# Editing a minibinder against an actinomycete transcriptional repressor

The target is a transcriptional repressor from Actinomycetes, or possibly one domain of it. The binding site spans two helices and nearby loops, mixing nonpolar side chains with charged ones.

Target sequence: MDVETLLEQIRSRGGRVTPVTRLVIERALDNPEEHFRAVDLLQHVLDTEPTATESTVYRTLDRLVEHGVMERSQIGEGAPRFHVGHGPHEHLVCEECGGITDAPTNLLDGIAHHLHDSHGFVLRIGMSTLGGTCRDCRYADDPTGD

Starting 70-residue minibinder: SRKIRILERMIDDLDYILEEYSEYLSRDEILDLFNAVLYYMYKNFPDDDDTEDMQEARRRFREIYKRYVQ

A model of the two together, with the target as the first chain:
């Protein structure tokens, strides 16, 4: 995954791309397995975008999580860490138990390509809820009878 | 307000800790201290808070940051 691909995903999902957005994504892709703190971005952002504030870093990270580009990891009320994610997930809803599972972000990529090529339709990825039956309900023999 | 007084105290404490003890802290530990203050600012103040007290708090935060991180 490269910077321009992620920026295009943000735009196609209705997100705004600012200069800070690009900086954050570039920094995150330099080490995609790193779970970084907002402070780890602060120097680069302030040096490059003089109008940015300290809160700009967190706000940008929150928007990237909202659009599925970043994942947040947080324990309790402590300061969160962030890393490059797979983008927003479709929700798989089990119609039998009501359980909700996040689908892989590339689940609909083939469908999106087909809709675009055959119908000129731009599918908004990460916005779908897909109904079905979850694995547990498909194998719904509970040995304990629950 | 109470939130700005707490932030001012956190910045005072940050400044004091780094002045007295930065030689005994790793870079990562120093950054954790800044990250805690940064998170408090984010949680408790709107992005467009431009009160004189908040402007001064941001100025002091950046001043300390430049001294010990840059």
């Amino acid at each position: 995954m490269d910077v321009e691909t992620l920026l295009e995903q943000i735009r196609s999902r209705g997100g705004r791309v600012t200069p800070v957005t690009r900086l954050v994504i570039e920094r995150a892709l330099d080490n995609p397995e790193e779970h970084f703190r907002a402070v780890d971005l602060l120097q680069h952002v302030l040096d490059t975008e003089p109008t940015a504030t300290e809160s700009t870093v967190y706000r940008t990270l929150d928007r990237l999580v909202e659009h599925g580009v970043m994942e947040r990891s947080q324990i309790g009320e402590g300061a969160p860490r962030f890393h490059v994610g797979h983008g927003p997930h479709e929700h798989l809803v089990c119609e039998e138990c009501g359980g909700i599972t996040d689908a892989p972000t590339n689940l609909l990529d083939g469908i999106a390509h087909h809709l675009h090529d055959s119908h000129g339709f731009v599918l908004r990825i990460g916005m779908s809820t897909l109904g079905g039956t979850c694995r547990d309900c498909r194998y719904a023999d509970d040995p304990t009878g629950d | 307000s109470r939130k700005i007084r707490i932030l001012e105290r956190m910045i005072d404490d940050l400044d004091y800790i780094l002045e007295e003890y930065s030689e005994y802290l790793s870079r990562d530990e120093i950054l954790d201290l800044f990250n805690a203050v940064l998170y408090y600012m984010y949680k408790n103040f709107p992005d467009d808070d431009d009160t004189e007290d908040m402007q001064e708090a941001r100025r002091r935060f950046r001043e300390i940051y430049k001294r010990y991180v840059q």

All structures and effects here were computed from models of the interface, not measured. Each round edited the best design so far, called the reference, and was compared with it.

## Round 1: isoleucine in place of Phe34

Phe34, on the binder's second helix, only grazed the target's Val39. With isoleucine introduced there, binding was predicted to stay about the same.

Ile34 packed against Val39, and the binder's Asn35 gained a hydrogen bond to target Tyr58, but neither brought a clear benefit. The edit was not kept.

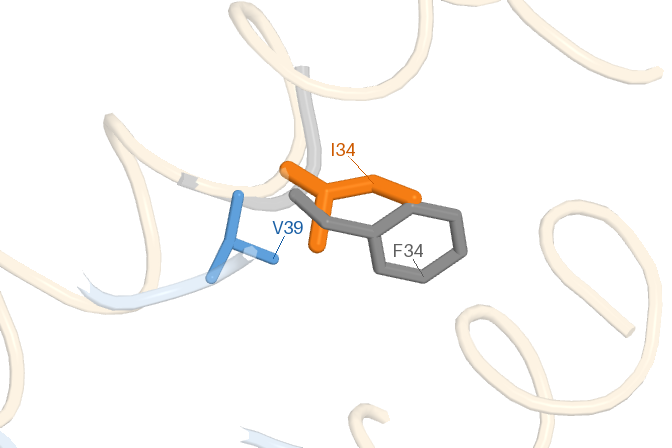
Isoleucine in place of Phe34 beside target Val39, with the old side chain gray, the new one orange and the target blue. In every panel, a dashed line is a polar contact in that particular model; the text follows the consensus of the predictions, so the two can differ.

## Round 2: methionine in place of Leu38, isoleucine in place of Val69

Leu38, on the second helix, rested against the target's Ala38, Val39, Glu54 and Tyr58. Val69, near the binder's end, had no lasting target contact. In the computational screen, the pair of edits was predicted to strengthen binding, and this design became the reference.

Met38 kept leucine's partners and also reached target Leu42 and Val57, while Ile69 stayed clear of the interface. A longer, flexible side chain plausibly filled this pocket better, though neither edit was tested alone.

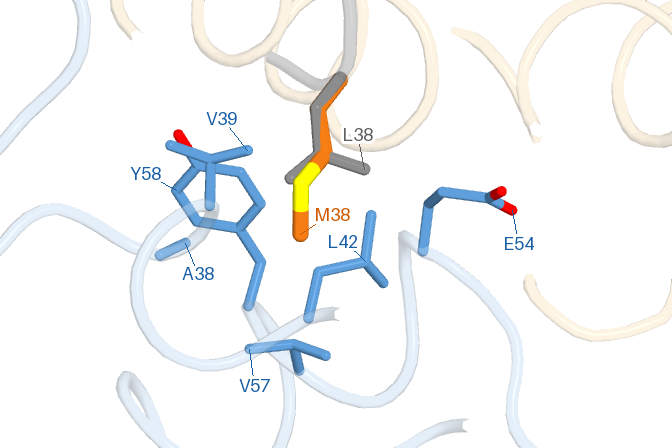
Methionine in place of Leu38 among target Ala38, Val39, Leu42, Glu54, Val57 and Tyr58.

## Round 3: glutamate in place of Asp28, lysine in place of Met38

Asp28, on the second helix, held the target's Arg37 through a salt bridge and a backbone hydrogen bond, while Met38 occupied the pocket. Relative to the reference, these edits seemed to strongly disfavor the modelled complex.

No reliable pose emerged, and both were dropped. Burying lysine's charge among mostly nonpolar residues would be costly, but this round alone could not assign blame.

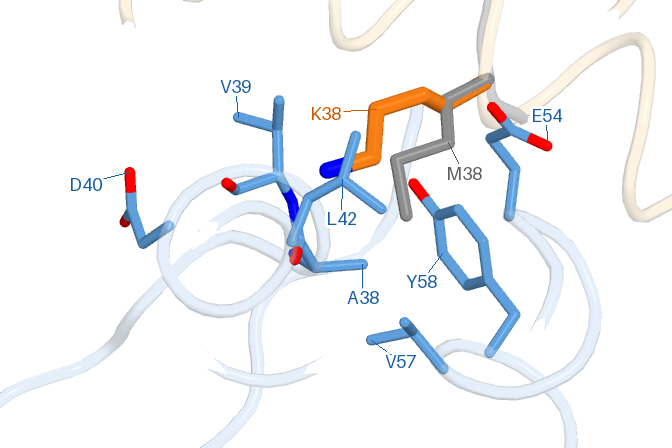
Lysine in place of Met38, overlaid on the earlier pose near target Val39, Leu42, Glu54, Val57 and Tyr58.

## Round 4: glutamate in place of Arg58

Arg58, on the binder's third helix, lay against the target's Thr53. Glutamate there likely disfavored complex formation, according to the prediction.

Glu58 sat close to target Glu54, so repulsion between the two acids is a reasonable explanation. The binder's Asp32 also lost a salt bridge to target Arg81. Arginine stayed.

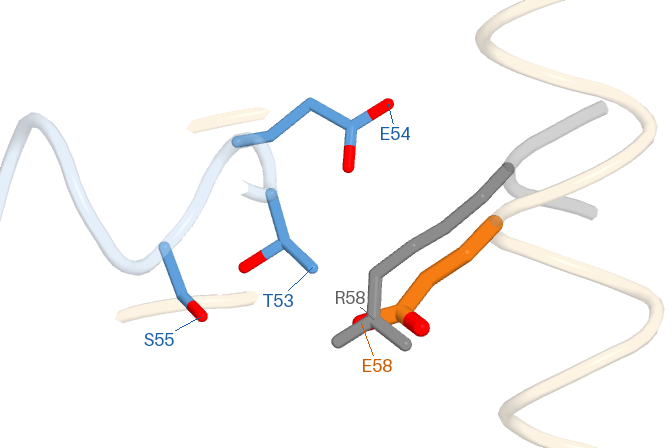
Glutamate in place of Arg58 near target Thr53, Glu54 and Ser55.

## Round 5: glutamate in place of Asp28

This round changed only Asp28, the partner of target Arg37. With glutamate introduced, predicted affinity held about steady, and the reference stood.

Glu28 preserved both the salt bridge and the backbone hydrogen bond, although it came near the target's like-charged Asp40. That tolerance points to lysine as the likely problem in round 3.

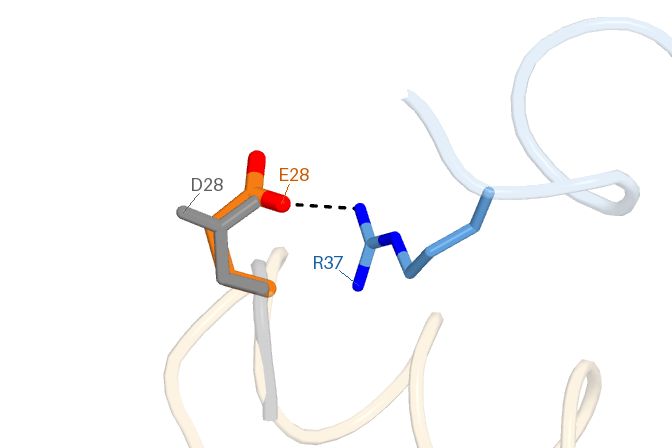
Glutamate in place of Asp28 beside target Arg37.

## Round 6: isoleucine in place of Met38

Met38 reached across the pocket to the target's Leu42 and Val57. If isoleucine took its place, binding was expected to weaken.

Ile38 still touched target Val39, Glu54 and Tyr58 but lost Ala38, Leu42 and Val57. Isoleucine is just as nonpolar, so its shorter, branched shape was probably the drawback. Methionine stayed.

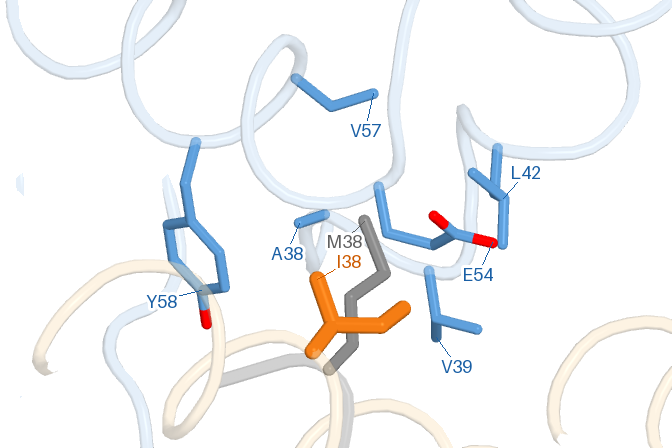
Isoleucine in place of Met38 among target Ala38, Val39, Leu42, Glu54, Val57 and Tyr58.

## Round 7: valine in place of Asp28

Asp28 offered the target's Arg37 both a negative charge and a backbone hydrogen bond. In the screen, valine was predicted to weaken binding sharply and was discarded.

The backbone bond survived, but the salt bridge did not. Since glutamate had been tolerated, the charge appears to matter more here than exact side-chain length.

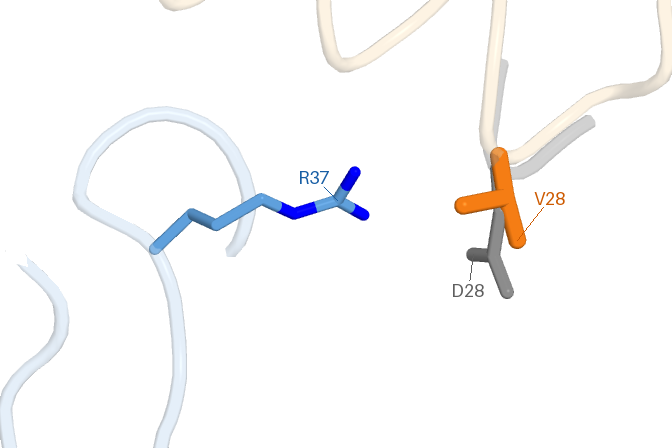
Valine in place of Asp28 beside target Arg37.

## Round 8: methionine in place of Tyr42

Tyr42, on the second helix, lay against the target's Ser55, Tyr58 and Arg59 and hydrogen-bonded to its Asp62. Compared with the reference, methionine seemed to disfavor the predicted complex.

Met42 retained only the Tyr58 contact. A slim chain probably could not cover this surface as a broad aromatic ring did, and the edit was dropped.

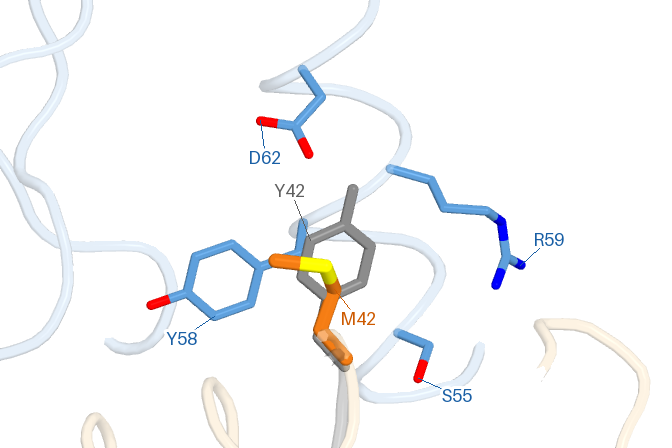
Methionine in place of Tyr42 near target Ser55, Tyr58, Arg59 and Asp62.

## Round 9: methionine in place of Tyr39

Tyr39, also on the second helix, nestled against the target's Tyr58, Gly78, Ala79 and Pro80, with hydrogen bonds to its Arg72 and Gln74. Methionine likely worked against complex formation in the model.

Met39 reached only Tyr58 and Pro80 and made neither hydrogen bond. Tyrosine, which stayed, seems suited to this spot because it combines a flat packing surface with a polar tip.

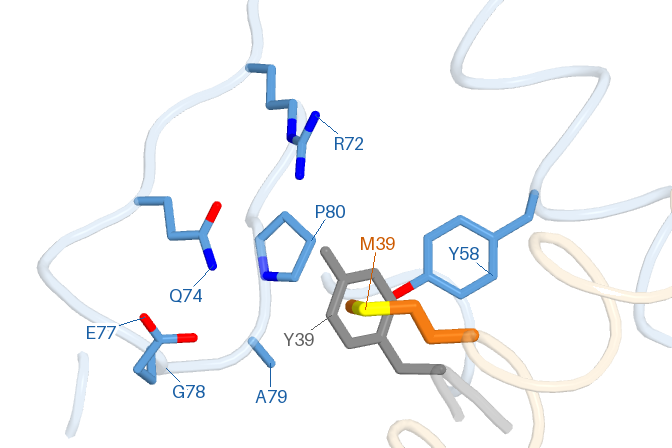
Methionine in place of Tyr39 near target Tyr58, Arg72, Gln74 and the Glu77 to Pro80 loop.

## Round 10: tryptophan in place of Leu31, asparagine in place of Tyr42

Leu31, on the second helix, touched the target's Arg37 and Val39, while Tyr42 spanned its Ser55, Tyr58, Arg59 and Asp62. With both edits introduced, computed affinity fell steeply, and neither was kept.

Trp31 contacted only Arg37, and Asn42 only Tyr58. Losing the ring at position 42 probably hurt again, but the bulky tryptophan's share could not be separated out.

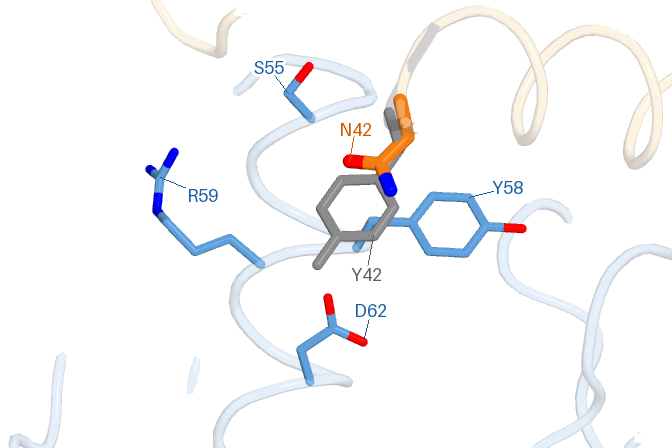
Asparagine in place of Tyr42 near target Ser55, Tyr58, Arg59 and Asp62.

## Round 11: arginine in place of Tyr39

Tyr39 linked the target's Tyr58 with the loop around its Pro80. If arginine was introduced instead, binding was predicted to weaken.

Arg39 touched only Tyr58, giving up the loop and both hydrogen bonds. Length and hydrogen-bonding ability apparently could not substitute for tyrosine's shape, so the reference was unchanged.

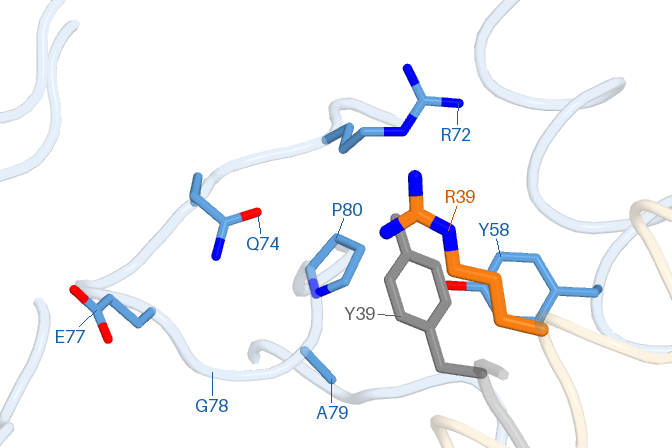
Arginine in place of Tyr39 near target Tyr58, Arg72, Gln74 and the Glu77 to Pro80 loop.

## Round 12: serine in place of Met38

Met38 packed against the target's Glu54 and the nonpolar residues around it. The screen predicted that serine would weaken binding.

Ser38 met only Glu54, presumably leaving the pocket underfilled, and the binder's Asn35 lost its hydrogen bond to the backbone of target Val39. A new salt bridge from binder Lys43 to target Glu77 did not compensate. Methionine stayed.

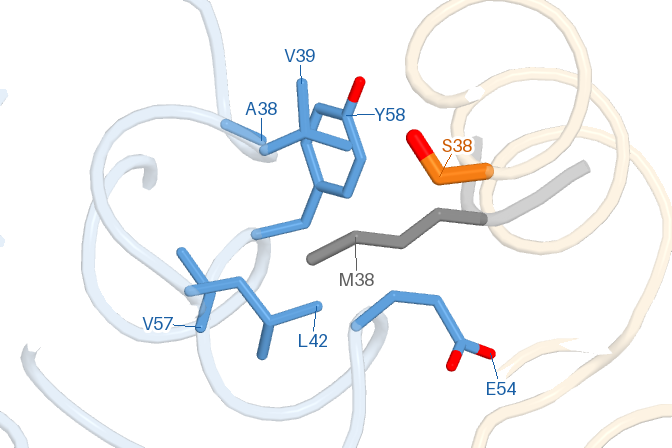
Serine in place of Met38 among target Ala38, Val39, Leu42, Glu54, Val57 and Tyr58.

## Round 13: leucine in place of Phe34

Phe34 still made only glancing contact with the target's Val39. Relative to the reference, leucine seemed to favor the modelled complex, and it was carried forward.

Leu34 hardly touched Val39 either, so the contacts do not explain the gain. Leucine may suit the binder's own helix better than phenylalanine or isoleucine, but that is conjecture.

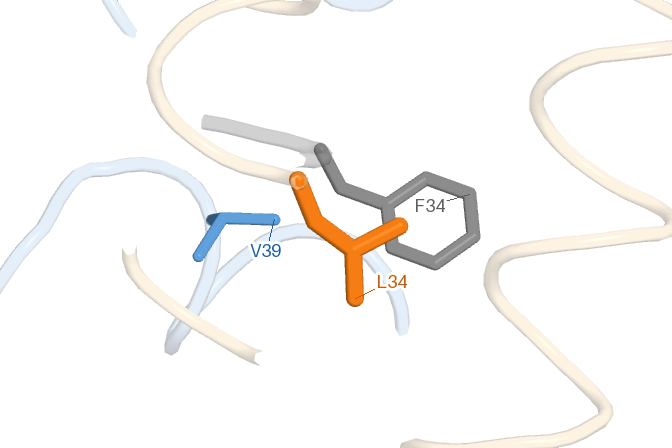
Leucine in place of Phe34 beside target Val39.

## Round 14: leucine in place of Arg62

Arg62, on the third helix, leaned on the target's Leu46 and formed a salt bridge with its Glu54. Leucine likely favored complex formation, by the computed comparison, and joined the reference.

Leu62 gave up the salt bridge and only brushed target Leu42 and Leu46. A nonpolar side chain may fit that neighborhood better, with the binder's Arg58 available to pair with Glu54, though such light contacts leave the reason uncertain.

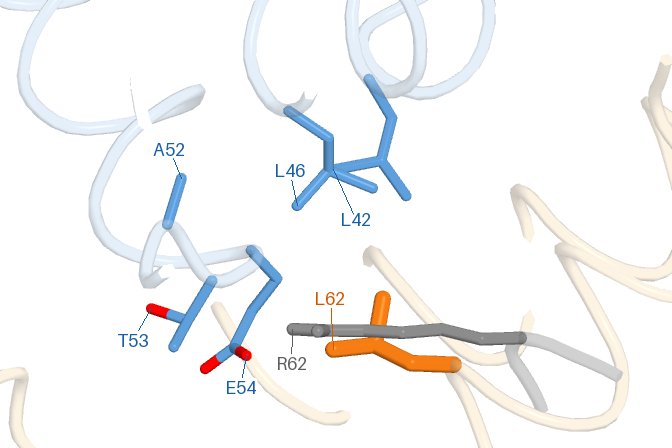
Leucine in place of Arg62 near target Leu42, Leu46, Ala52, Thr53 and Glu54.

## Round 15: phenylalanine in place of Tyr42

In the new reference, Tyr42 packed against the target's Tyr58 and hydrogen-bonded to its Asp62. With phenylalanine introduced, modelled affinity held roughly steady, and tyrosine was retained.

Phe42 lacked the hydrogen bond but covered target Ser55, Tyr58 and Arg59. Set beside the methionine result, this suggests that the ring matters more than the hydroxyl.

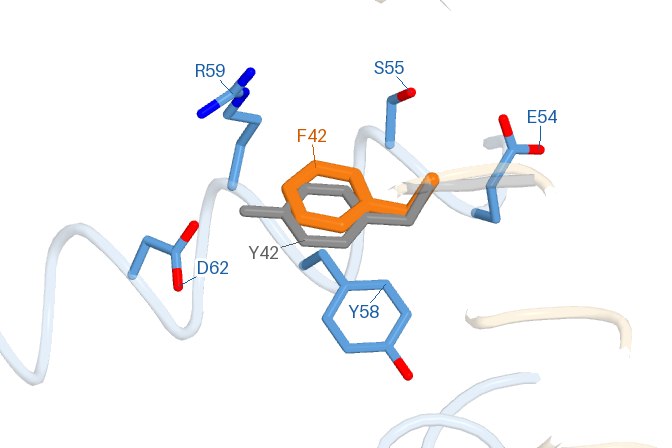
Phenylalanine in place of Tyr42 near target Ser55, Tyr58, Arg59 and Asp62, with the old binder overlaid on the new pose.

## Round 16: tryptophan in place of Phe61

Phe61, on the third helix, just skimmed the target's Leu42. If tryptophan replaced it, binding was expected to stay about the same.

Trp61 packed against target Val39 and Leu42, while the binder's Tyr65 lost contact with target Gln43. The gain and loss may have offset each other, and the edit was not adopted.

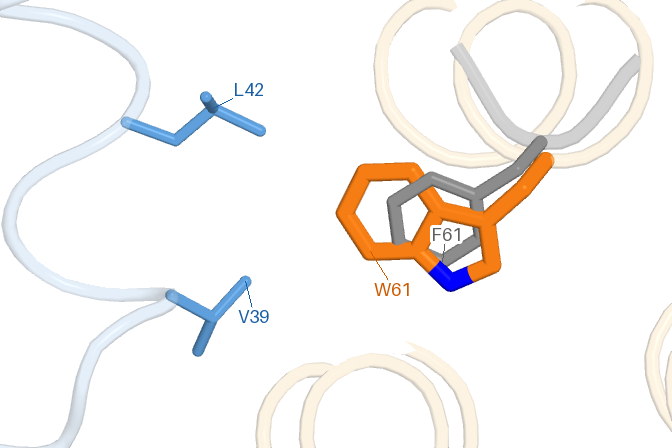
Tryptophan in place of Phe61 beside target Val39 and Leu42.

## Round 17: tryptophan in place of Asn35

Asn35, on the second helix, sat against the target's Arg37 and Val39 and hydrogen-bonded to the latter's backbone. In the screen, tryptophan was predicted to weaken binding severely and was rejected.

The variant yielded no trustworthy pose. So large a ring probably could not fit where a compact amide had approached the target's backbone.

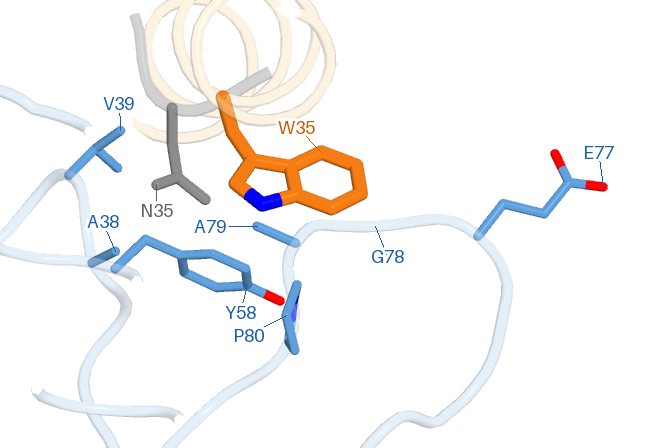
Tryptophan in place of Asn35 near target Ala38, Val39, Tyr58 and the Glu77 to Pro80 loop.

## What this target wants

The best design came from round 14 and carried Leu34, Met38, Leu62 and Ile69. It was predicted to bind far better than the starting design, with a confidently modelled interface.

Final sequence: SRKIRILERMIDDLDYILEEYSEYLSRDEILDLLNAVMYYMYKNFPDDDDTEDMQEARRRFLEIYKRYIQ

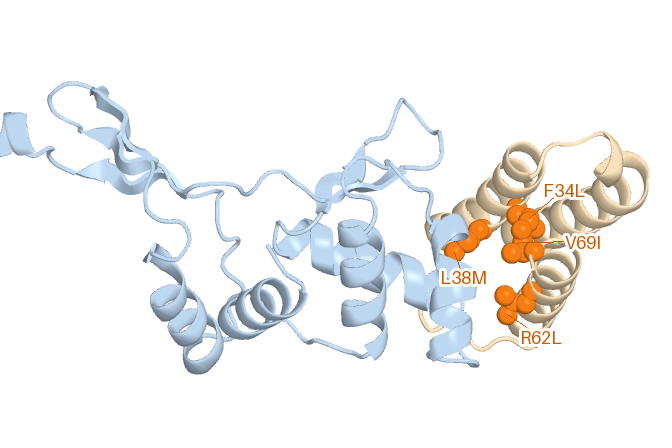
The final complex, with the target pale blue, the binder pale orange and side chains that differ from the start as orange spheres.

The predictions favor an interface carried by the binder's second helix. Position 28 wants an acid facing target Arg37, and position 35 a compact polar residue that can bond to the backbone of target Val39. Position 38 favors a long, uncharged, nonpolar side chain reaching target Leu42 and Val57. Position 39 prefers tyrosine, while position 42 accepts tyrosine or phenylalanine against target Tyr58. Leucine is favored at positions 34 and 62, for less clear reasons.

The models argue against removing the charge at 28, adding bulk at 35, putting short or charged residues at 38, giving up the rings at 39 and 42, or placing an acid at 58 beside the target's Glu54.